The target is a DUF1905 domain-containing protein from Actinomycetota: MEHEFEFDAQLRLWDARKSDSWTFADLPTSVADEIADLAEGVARGFGSVRVEVTIGTSTWRTSIFPGATTYVLPVKAAVRRAQGVEAGDVARVRLGLVDV

The starting binder is a nanobody: EVQLVESGGGLVQPGGSLRLSCAASGFPIGLAFISWVRQAPGKGLEWIGRITPRGTTNYNPSLKSLVTISRDNSKNTLYLQMNSLRAEDTATYYCARFDNVPFDPSTGEFRYMGYWGQGTTVTVSS

Predicted structure:
């Protein structure tokens, strides 16, 4: 990946009152600014960007989505279980842009 | 309370231009991802583009040549400049601030934004 980023992010629940099927990581705003610049003209749908993500030993492809103030990375429960992390924990995220 | 109010819609001839405004209150527009979205009669929502807090704009590729998004943070106002308008651009135009839960986890589809204006109607007709 020519455009790779590495950062720490705290995992948060989708809805604190609901199933923990998904958690989210908010990208640091400095990373989001760089991604927005690189993704100009290739963003999909409502401005989502395709990425390849690594947390620990789990690597998968997904999209990051524009949230209220930054991009939001969805993380499935299966990835959390494989990596032994839960909502509230800080995870080290490596993220590369796909098709950019 | 967060409010978004669109204005500037109206009747315009094909090939014409129009600038829409979105006045925001209850939050600084310069700190948010704000989008323009439209809905033609009887159709679904179509995302036009967005501006980020840094001022970076991204557009729907099919509309990129027709539109420009800008803002004036001192007026807390977002703008949509539209040029070379066609009959198919007839729609209600909305500005919206994204939710911090941006997709449906059961389908993986992007969810609609959390705060919306009432919309302003643009009619392109000869």
């Amino acid at each position: 990946m020519e455009h790779e980023f590495e950062f720490d992010a705290q995992l948060r629940l989708w809805d604190a009152r609901k199933s923990d099927s998904w958690t989210f990581a908010d990208l640091p705003t400095s990373v989001a600014d760089e991604i927005a610049d690189l993704a100009e003209g290739v963003a999909r749908g409502f401005g989502s960007v395709r990425v390849e993500v690594t947390i620990g030993t789990s690597t998968w492809r997904t999209s990051i989505f524009p949230g209220a103030t930054t991009y939001v990375l969805p993380v499935k429960a299966a990835v959390r279980r494989a990596q032994g992390v839960e909502a509230g924990d800080v995870a080290r995220v490596r993220l590369g842009l796909v098709d950019v | 309370e967060v409010q978004l109010v669109e204005s500037g819609g109206g009747l315009v001839q094909p090939g014409g231009s129009l600038r829409l405004s979105c006045a925001a209150s209850g939050f600084p527009i310069g700190l948010a991802f704000i989008s323009w979205v439209r809905q033609a009669p009887g159709k679904g929502l179509e995302w036009i583009g967005r501006i980020t807090p840094r001022g970076t704009t991204n557009y729907n590729p099919s509309l990129k040549s027709l539109v420009t998004i800008s803002r004036d943070n001192s007026k807390n106002t977002l703008y949509l400049q539209m040029n070379s308008l066609r009959a198919e651009d007839t729609a209600t135009y909305y500005c919206a601030r994204f939710d911090n839960v941006p997709f449906d986890p059961s389908t993986g589809e992007f969810r609609y934004m959390g705060y919306w204006g009432q919309g302003t109607t643009v009619t392109v007709s000869s």

The site on the target combines aromatic strand residues (Trp14 is in an adjoining loop, with Trp22, Phe24, Phe65 and Tyr71 on strands), a helix bearing Asp33 and Asp37, and loops around Phe46 and Ala68. All structures and binding changes here are computed, not measured. Numbering runs sequentially along each chain, not by an antibody scheme. Every edit changes a binder residue in the running best, initially the starting nanobody.

Phe110 in CDR3 rests against target Phe46. Which label fits p.Phe110Asp: beneficial, detrimental or neutral?

Result: Detrimental, by prediction. The binder cannot be placed reliably, perhaps because a charged carboxylate is a poor substitute for a ring beside an aromatic partner.

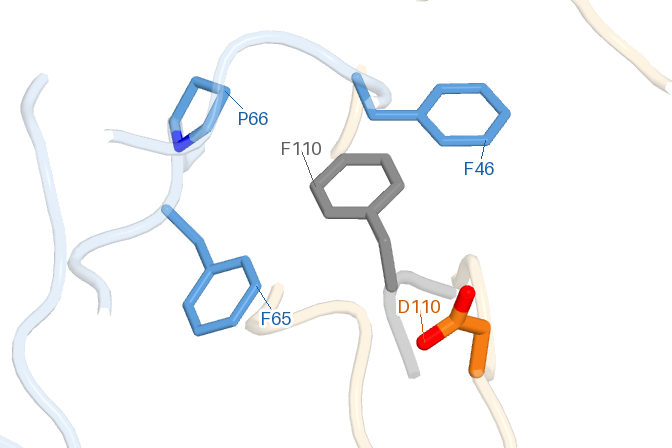
The edit p.Phe110Asp, with the old side chain gray, the new one orange, and target Phe46, Phe65 and Pro66 blue. Each close-up shows one of several predicted models, with close polar atoms joined by dashes; a bond that most other predictions lack is treated as absent in the text.

In CDR3, Phe98 grazes target Phe46 and Pro66 through Ala68, while Pro105 lies against target Trp22 and hydrogen-bonds to it through the backbone. True or false: p.Phe98Leu with p.Pro105Met weakens predicted binding?

Result: True. No dependable pose emerges, and neither edit can be blamed alone.

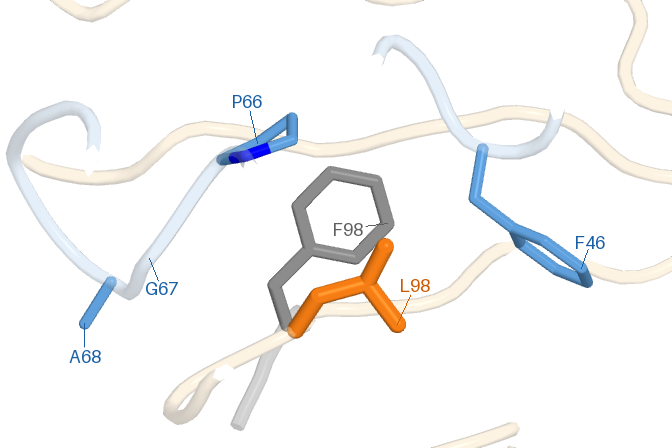
The edit p.Phe98Leu beside target Phe46, Pro66, Gly67 and Ala68.

Asn58 in CDR2 skims target Ala36, Ala39, Glu40 and Gly41. Is the binder improved by p.Asn58Ser?

Result: It appears so, with a large predicted gain, and this becomes the running best. Ser58 sits against target Glu40, which also hydrogen-bonds to the binder's Tyr59 backbone. Binder Thr52 and Thr56 gain hydrogen bonds to target Asp33, while links to target Asp37 disappear. The smaller side chain may let CDR2 settle more comfortably along the helix.

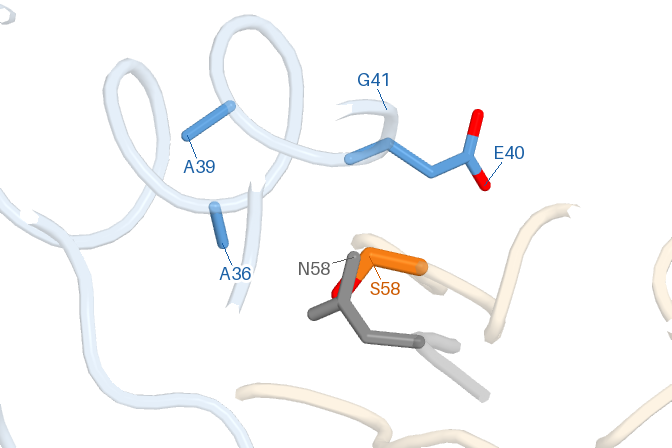
The edit p.Asn58Ser near target Ala36, Ala39, Glu40 and Gly41.

Binder Phe98 now presses on target Phe46 and Pro66 and shares a backbone hydrogen bond with target Ala68. Is p.Phe98Ile beneficial, detrimental or neutral?

Result: Strongly detrimental in the model, leaving no trustworthy pose. Both aliphatic replacements tried here occur in poorer designs, suggesting that the flat ring fits best between these target loops.

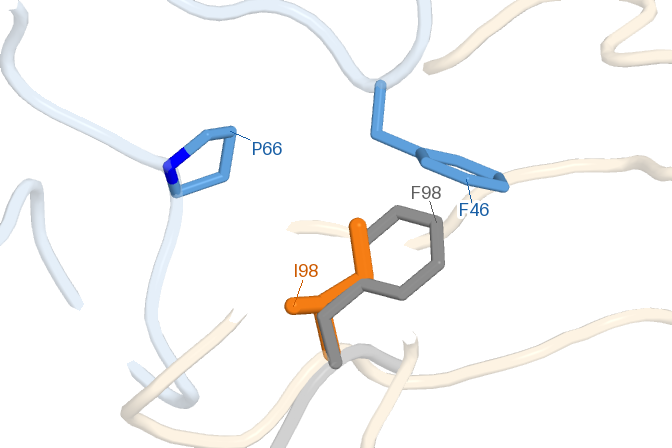
The edit p.Phe98Ile with target Phe46 and Pro66.

In CDR2, Gly55 just reaches target Asp33, and Ser58 contacts target Glu40. True or false: p.Gly55Ser with p.Ser58Leu weakens predicted binding?

Result: True, by a wide margin, and the binder's placement becomes uncertain. Added bulk may crowd the helix, though the two effects cannot be separated.

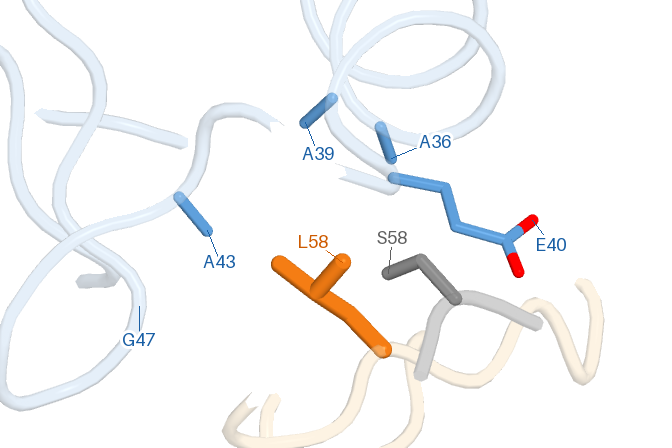
The edit p.Ser58Leu among target Ala36, Ala39, Glu40, Ala43 and Gly47.

Asp99 in CDR3 only brushes target Ala68. Is the binder improved by p.Asp99Leu?

Result: It appears not; predicted binding worsens sharply, with no reliable pose. So faint a contact does not explain the loss, but aspartate might support the loop's shape.

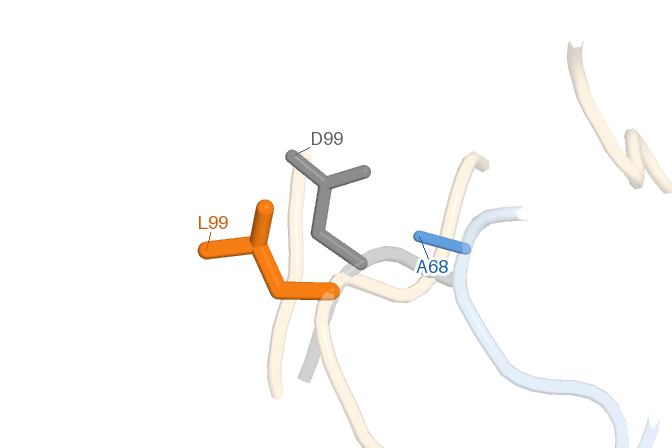
The edit p.Asp99Leu next to target Ala68.

Pro105 in CDR3 leans on target Trp22. Which label fits p.Pro105Tyr: beneficial, detrimental or neutral?

Result: Detrimental, as computed. Tyrosine still meets target Trp22, so the cost may come from losing proline's restraint on the backbone.

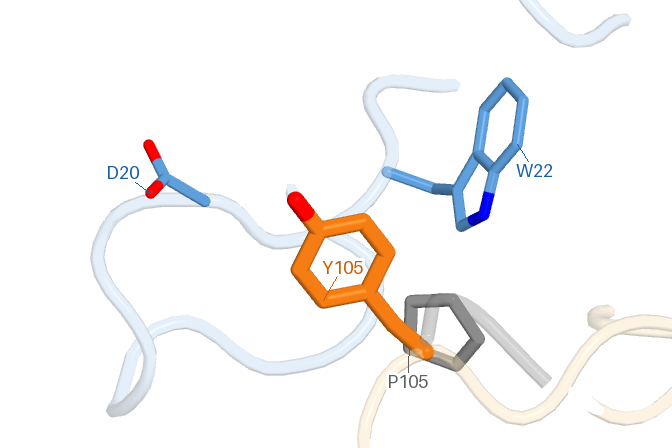
The edit p.Pro105Tyr beside target Asp20 and Trp22.

In CDR3, Pro102 grazes target Phe65, and Tyr112 rests on target Phe46. True or false: p.Pro102Val with p.Tyr112Pro weakens predicted binding?

Result: False; it strengthens, and both edits join the running best. Val102 reaches target Trp14, and Pro112 keeps the Phe46 contact. Binder Arg54 and Thr56 regain links to target Asp37, while binder Arg50 and Thr52 lose hydrogen bonds. New nonpolar packing or a reshaped loop could help, but neither edit is tested alone.

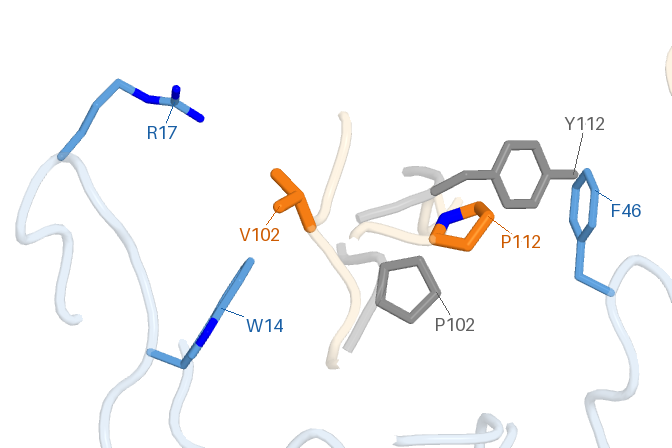
The edits p.Pro102Val and p.Tyr112Pro, with the old binder laid onto the new pose, near target Trp14, Arg17 and Phe46.

Phe33 in CDR1 nestles against target Pro66, Thr69, Thr70 and Tyr71, with a backbone hydrogen bond to target Ala68. Is the binder improved by p.Phe33Trp?

Result: It appears so; predicted binding strengthens, making this the running best. Trp33 keeps those contacts, adds packing against target Ala32, Ala36 and Ala68, and hydrogen-bonds to the target's Thr69 backbone. The larger ring, with its NH donor, probably fills this space better. Binder Asn100 also gains a hydrogen bond to target Arg12.

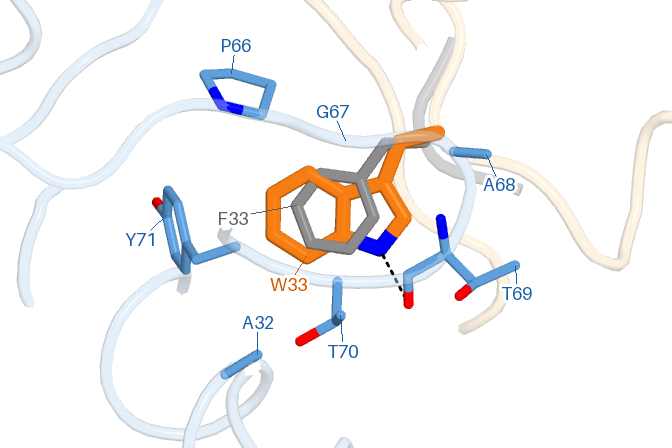
The edit p.Phe33Trp amid target Ala32 and Pro66 through Tyr71.

Arg54 in CDR2 now forms a salt bridge with target Asp33, and Val101 in CDR3 contacts target Phe24 and Phe65. Is p.Arg54Ala with p.Val101Leu beneficial, detrimental or neutral?

Result: Detrimental, with a large predicted loss. Leu101 keeps both aromatic partners, but Ala54 hardly reaches target Asp33, and binder Asn100 loses target Arg12 and Trp14. Removing a positive charge beside the acidic helix plausibly contributes.

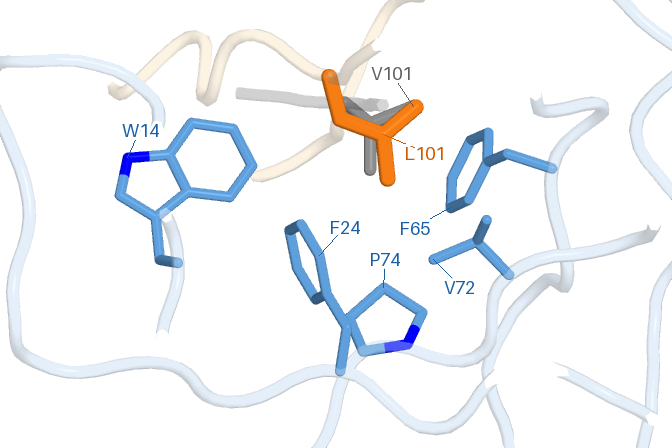
The edit p.Val101Leu with target Trp14, Phe24, Phe65, Val72 and Pro74.

Binder Val101 remains against target Phe24 and Phe65 in the running best. True or false: p.Val101Leu alone weakens predicted binding?

Result: True. Leucine retains both contacts and adds a backbone hydrogen bond to target Trp14, yet binder Asn100 loses its bond to target Arg12. The longer side chain may displace its neighbor. The steeper fall with p.Arg54Ala suggests that losing the arginine carries its own cost.

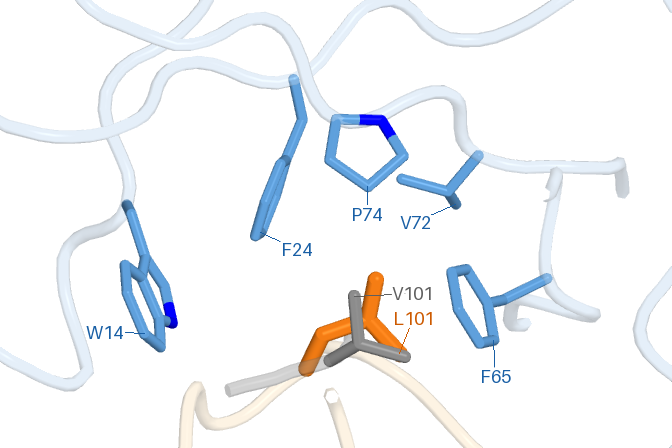
The edit p.Val101Leu among target Trp14, Phe24, Phe65, Val72 and Pro74.

Asn100 in CDR3 hydrogen-bonds to target Arg12 and lies against target Trp14 and Phe24. Is the binder improved by p.Asn100Asp?

Result: It appears not; modelled binding worsens. Asp100 forms a salt bridge with target Arg12 but gives up the aromatic packing. A neutral amide probably suits this partly nonpolar spot better than a charge.

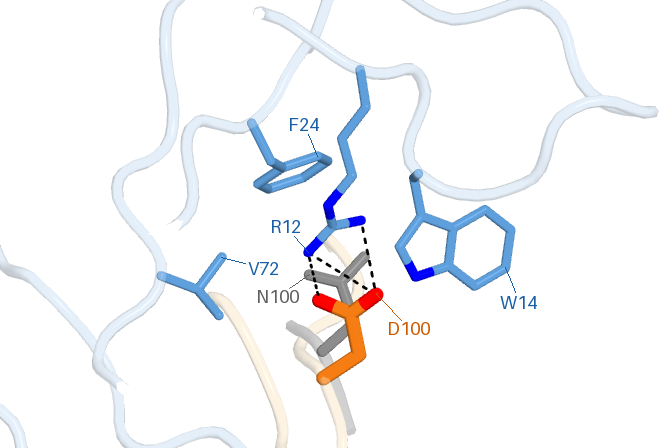
The edit p.Asn100Asp near target Arg12, Trp14, Phe24 and Val72.

Binder Asp99 now lightly touches target Arg12, Gly67, Ala68 and Val72. Which label fits p.Asp99Trp: beneficial, detrimental or neutral?

Result: Severely detrimental, by prediction, although Trp99 gains contact with target Trp14. Since leucine also fares badly, this position may need a small polar or acidic residue.

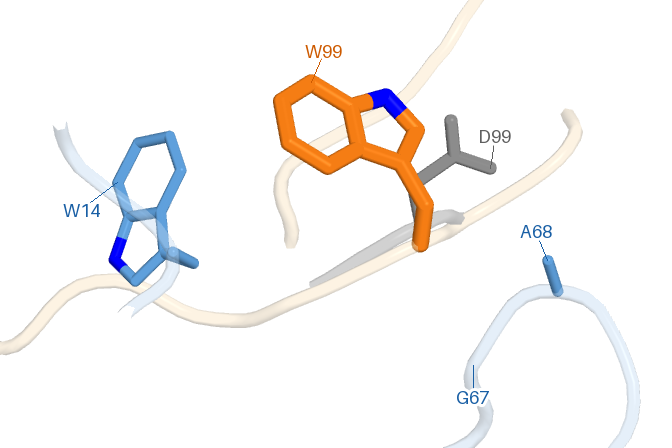
The edit p.Asp99Trp beside target Trp14, Gly67 and Ala68.

Binder Asn100 engages target Arg12, Trp14 and Phe24, while binder Val101 meets target Phe24 and Phe65. True or false: combining p.Asn100Asp and p.Val101Leu weakens predicted binding?

Result: True, and greatly, exceeding the loss from either alone. Leu101 keeps its packing and again bonds through the backbone to target Trp14, but Asp100 merely skims target Trp14 and Ala16. Without the salt bridge, its charge probably goes uncompensated.

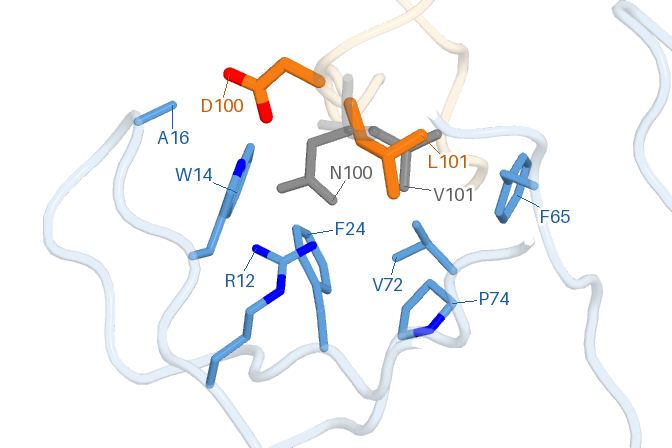
The edits p.Asn100Asp and p.Val101Leu around target Arg12, Trp14, Ala16, Phe24 and Phe65.

The binder's Ala32 in CDR1 brushes target Ala68, and its Val101 contacts target Phe24 and Phe65. Is the binder improved by p.Ala32Tyr with p.Val101Leu?

Result: It appears not; predicted binding declines. Tyr32 lies against target Ala68 and Thr69, and Leu101 adds target Val72. However, binder Arg97, Phe98 and Asn100 lose contacts with target Ala68, Pro66 and Arg12, respectively. Leucine alone also does worse, so tyrosine's share is unclear.

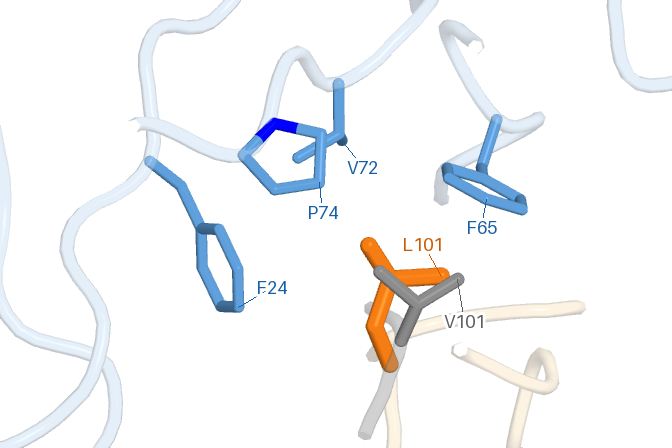
The edit p.Val101Leu near target Phe24, Phe65, Val72 and Pro74.

Val102 in CDR3 rests on target Trp14. Is p.Val102Ile beneficial, detrimental or neutral?

Result: Neutral; computed binding barely shifts, and the running best keeps valine. Ile102 contacts target Arg17 instead, apparently an even trade.

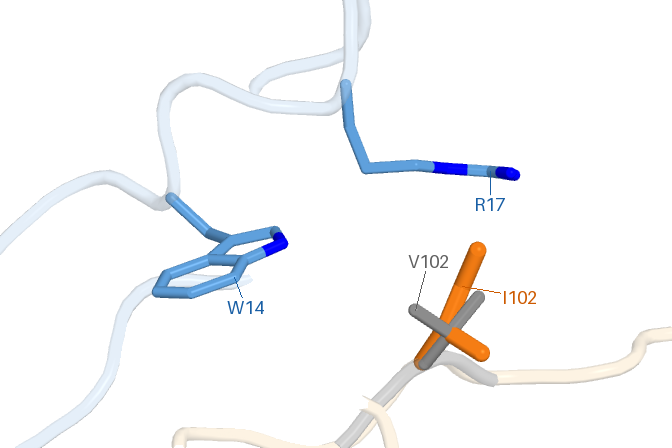
The edit p.Val102Ile with target Trp14 and Arg17.

The best design overall carries p.Phe33Trp, p.Asn58Ser, p.Pro102Val and p.Tyr112Pro, and is predicted to bind far better than the start, with a confidently modelled interface: EVQLVESGGGLVQPGGSLRLSCAASGFPIGLAWISWVRQAPGKGLEWIGRITPRGTTSYNPSLKSLVTISRDNSKNTLYLQMNSLRAEDTATYYCARFDNVVFDPSTGEFRPMGYWGQGTTVTVSS

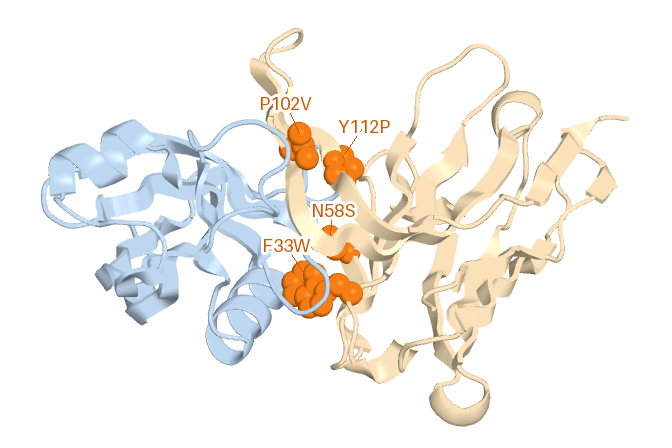
The whole final complex, with the target pale blue, the binder pale orange and the changed side chains as orange spheres.

What does this target want from a binder? The predictions favor broad nonpolar coverage. Binder Trp33 spans the target's helix and its Pro66 to Tyr71 stretch. Binder Phe98 and Pro112 join framework Val37, Leu45 and Trp47 around target Phe46. Binder Val101, Val102, Phe103 and Phe110 cover target Trp14, Trp22, Phe24 and Phe65, with valine preferred over leucine at 101 and isoleucine tolerated at 102.

Along the acidic helix and nearby Glu40, the predictions favor a binder with positive Arg54, hydrogen-bonding Thr56 and a small Ser58, while its Lys64 adds a salt bridge. In CDR3, they favor neutral Asn100 opposite target Arg12 and the retention of Asp99 and Pro105, possibly for loop shape. They argue against removing the rings at binder positions 98 and 110, placing large hydrophobic residues at 99, or assuming that an extra contact pays for the ones it disturbs.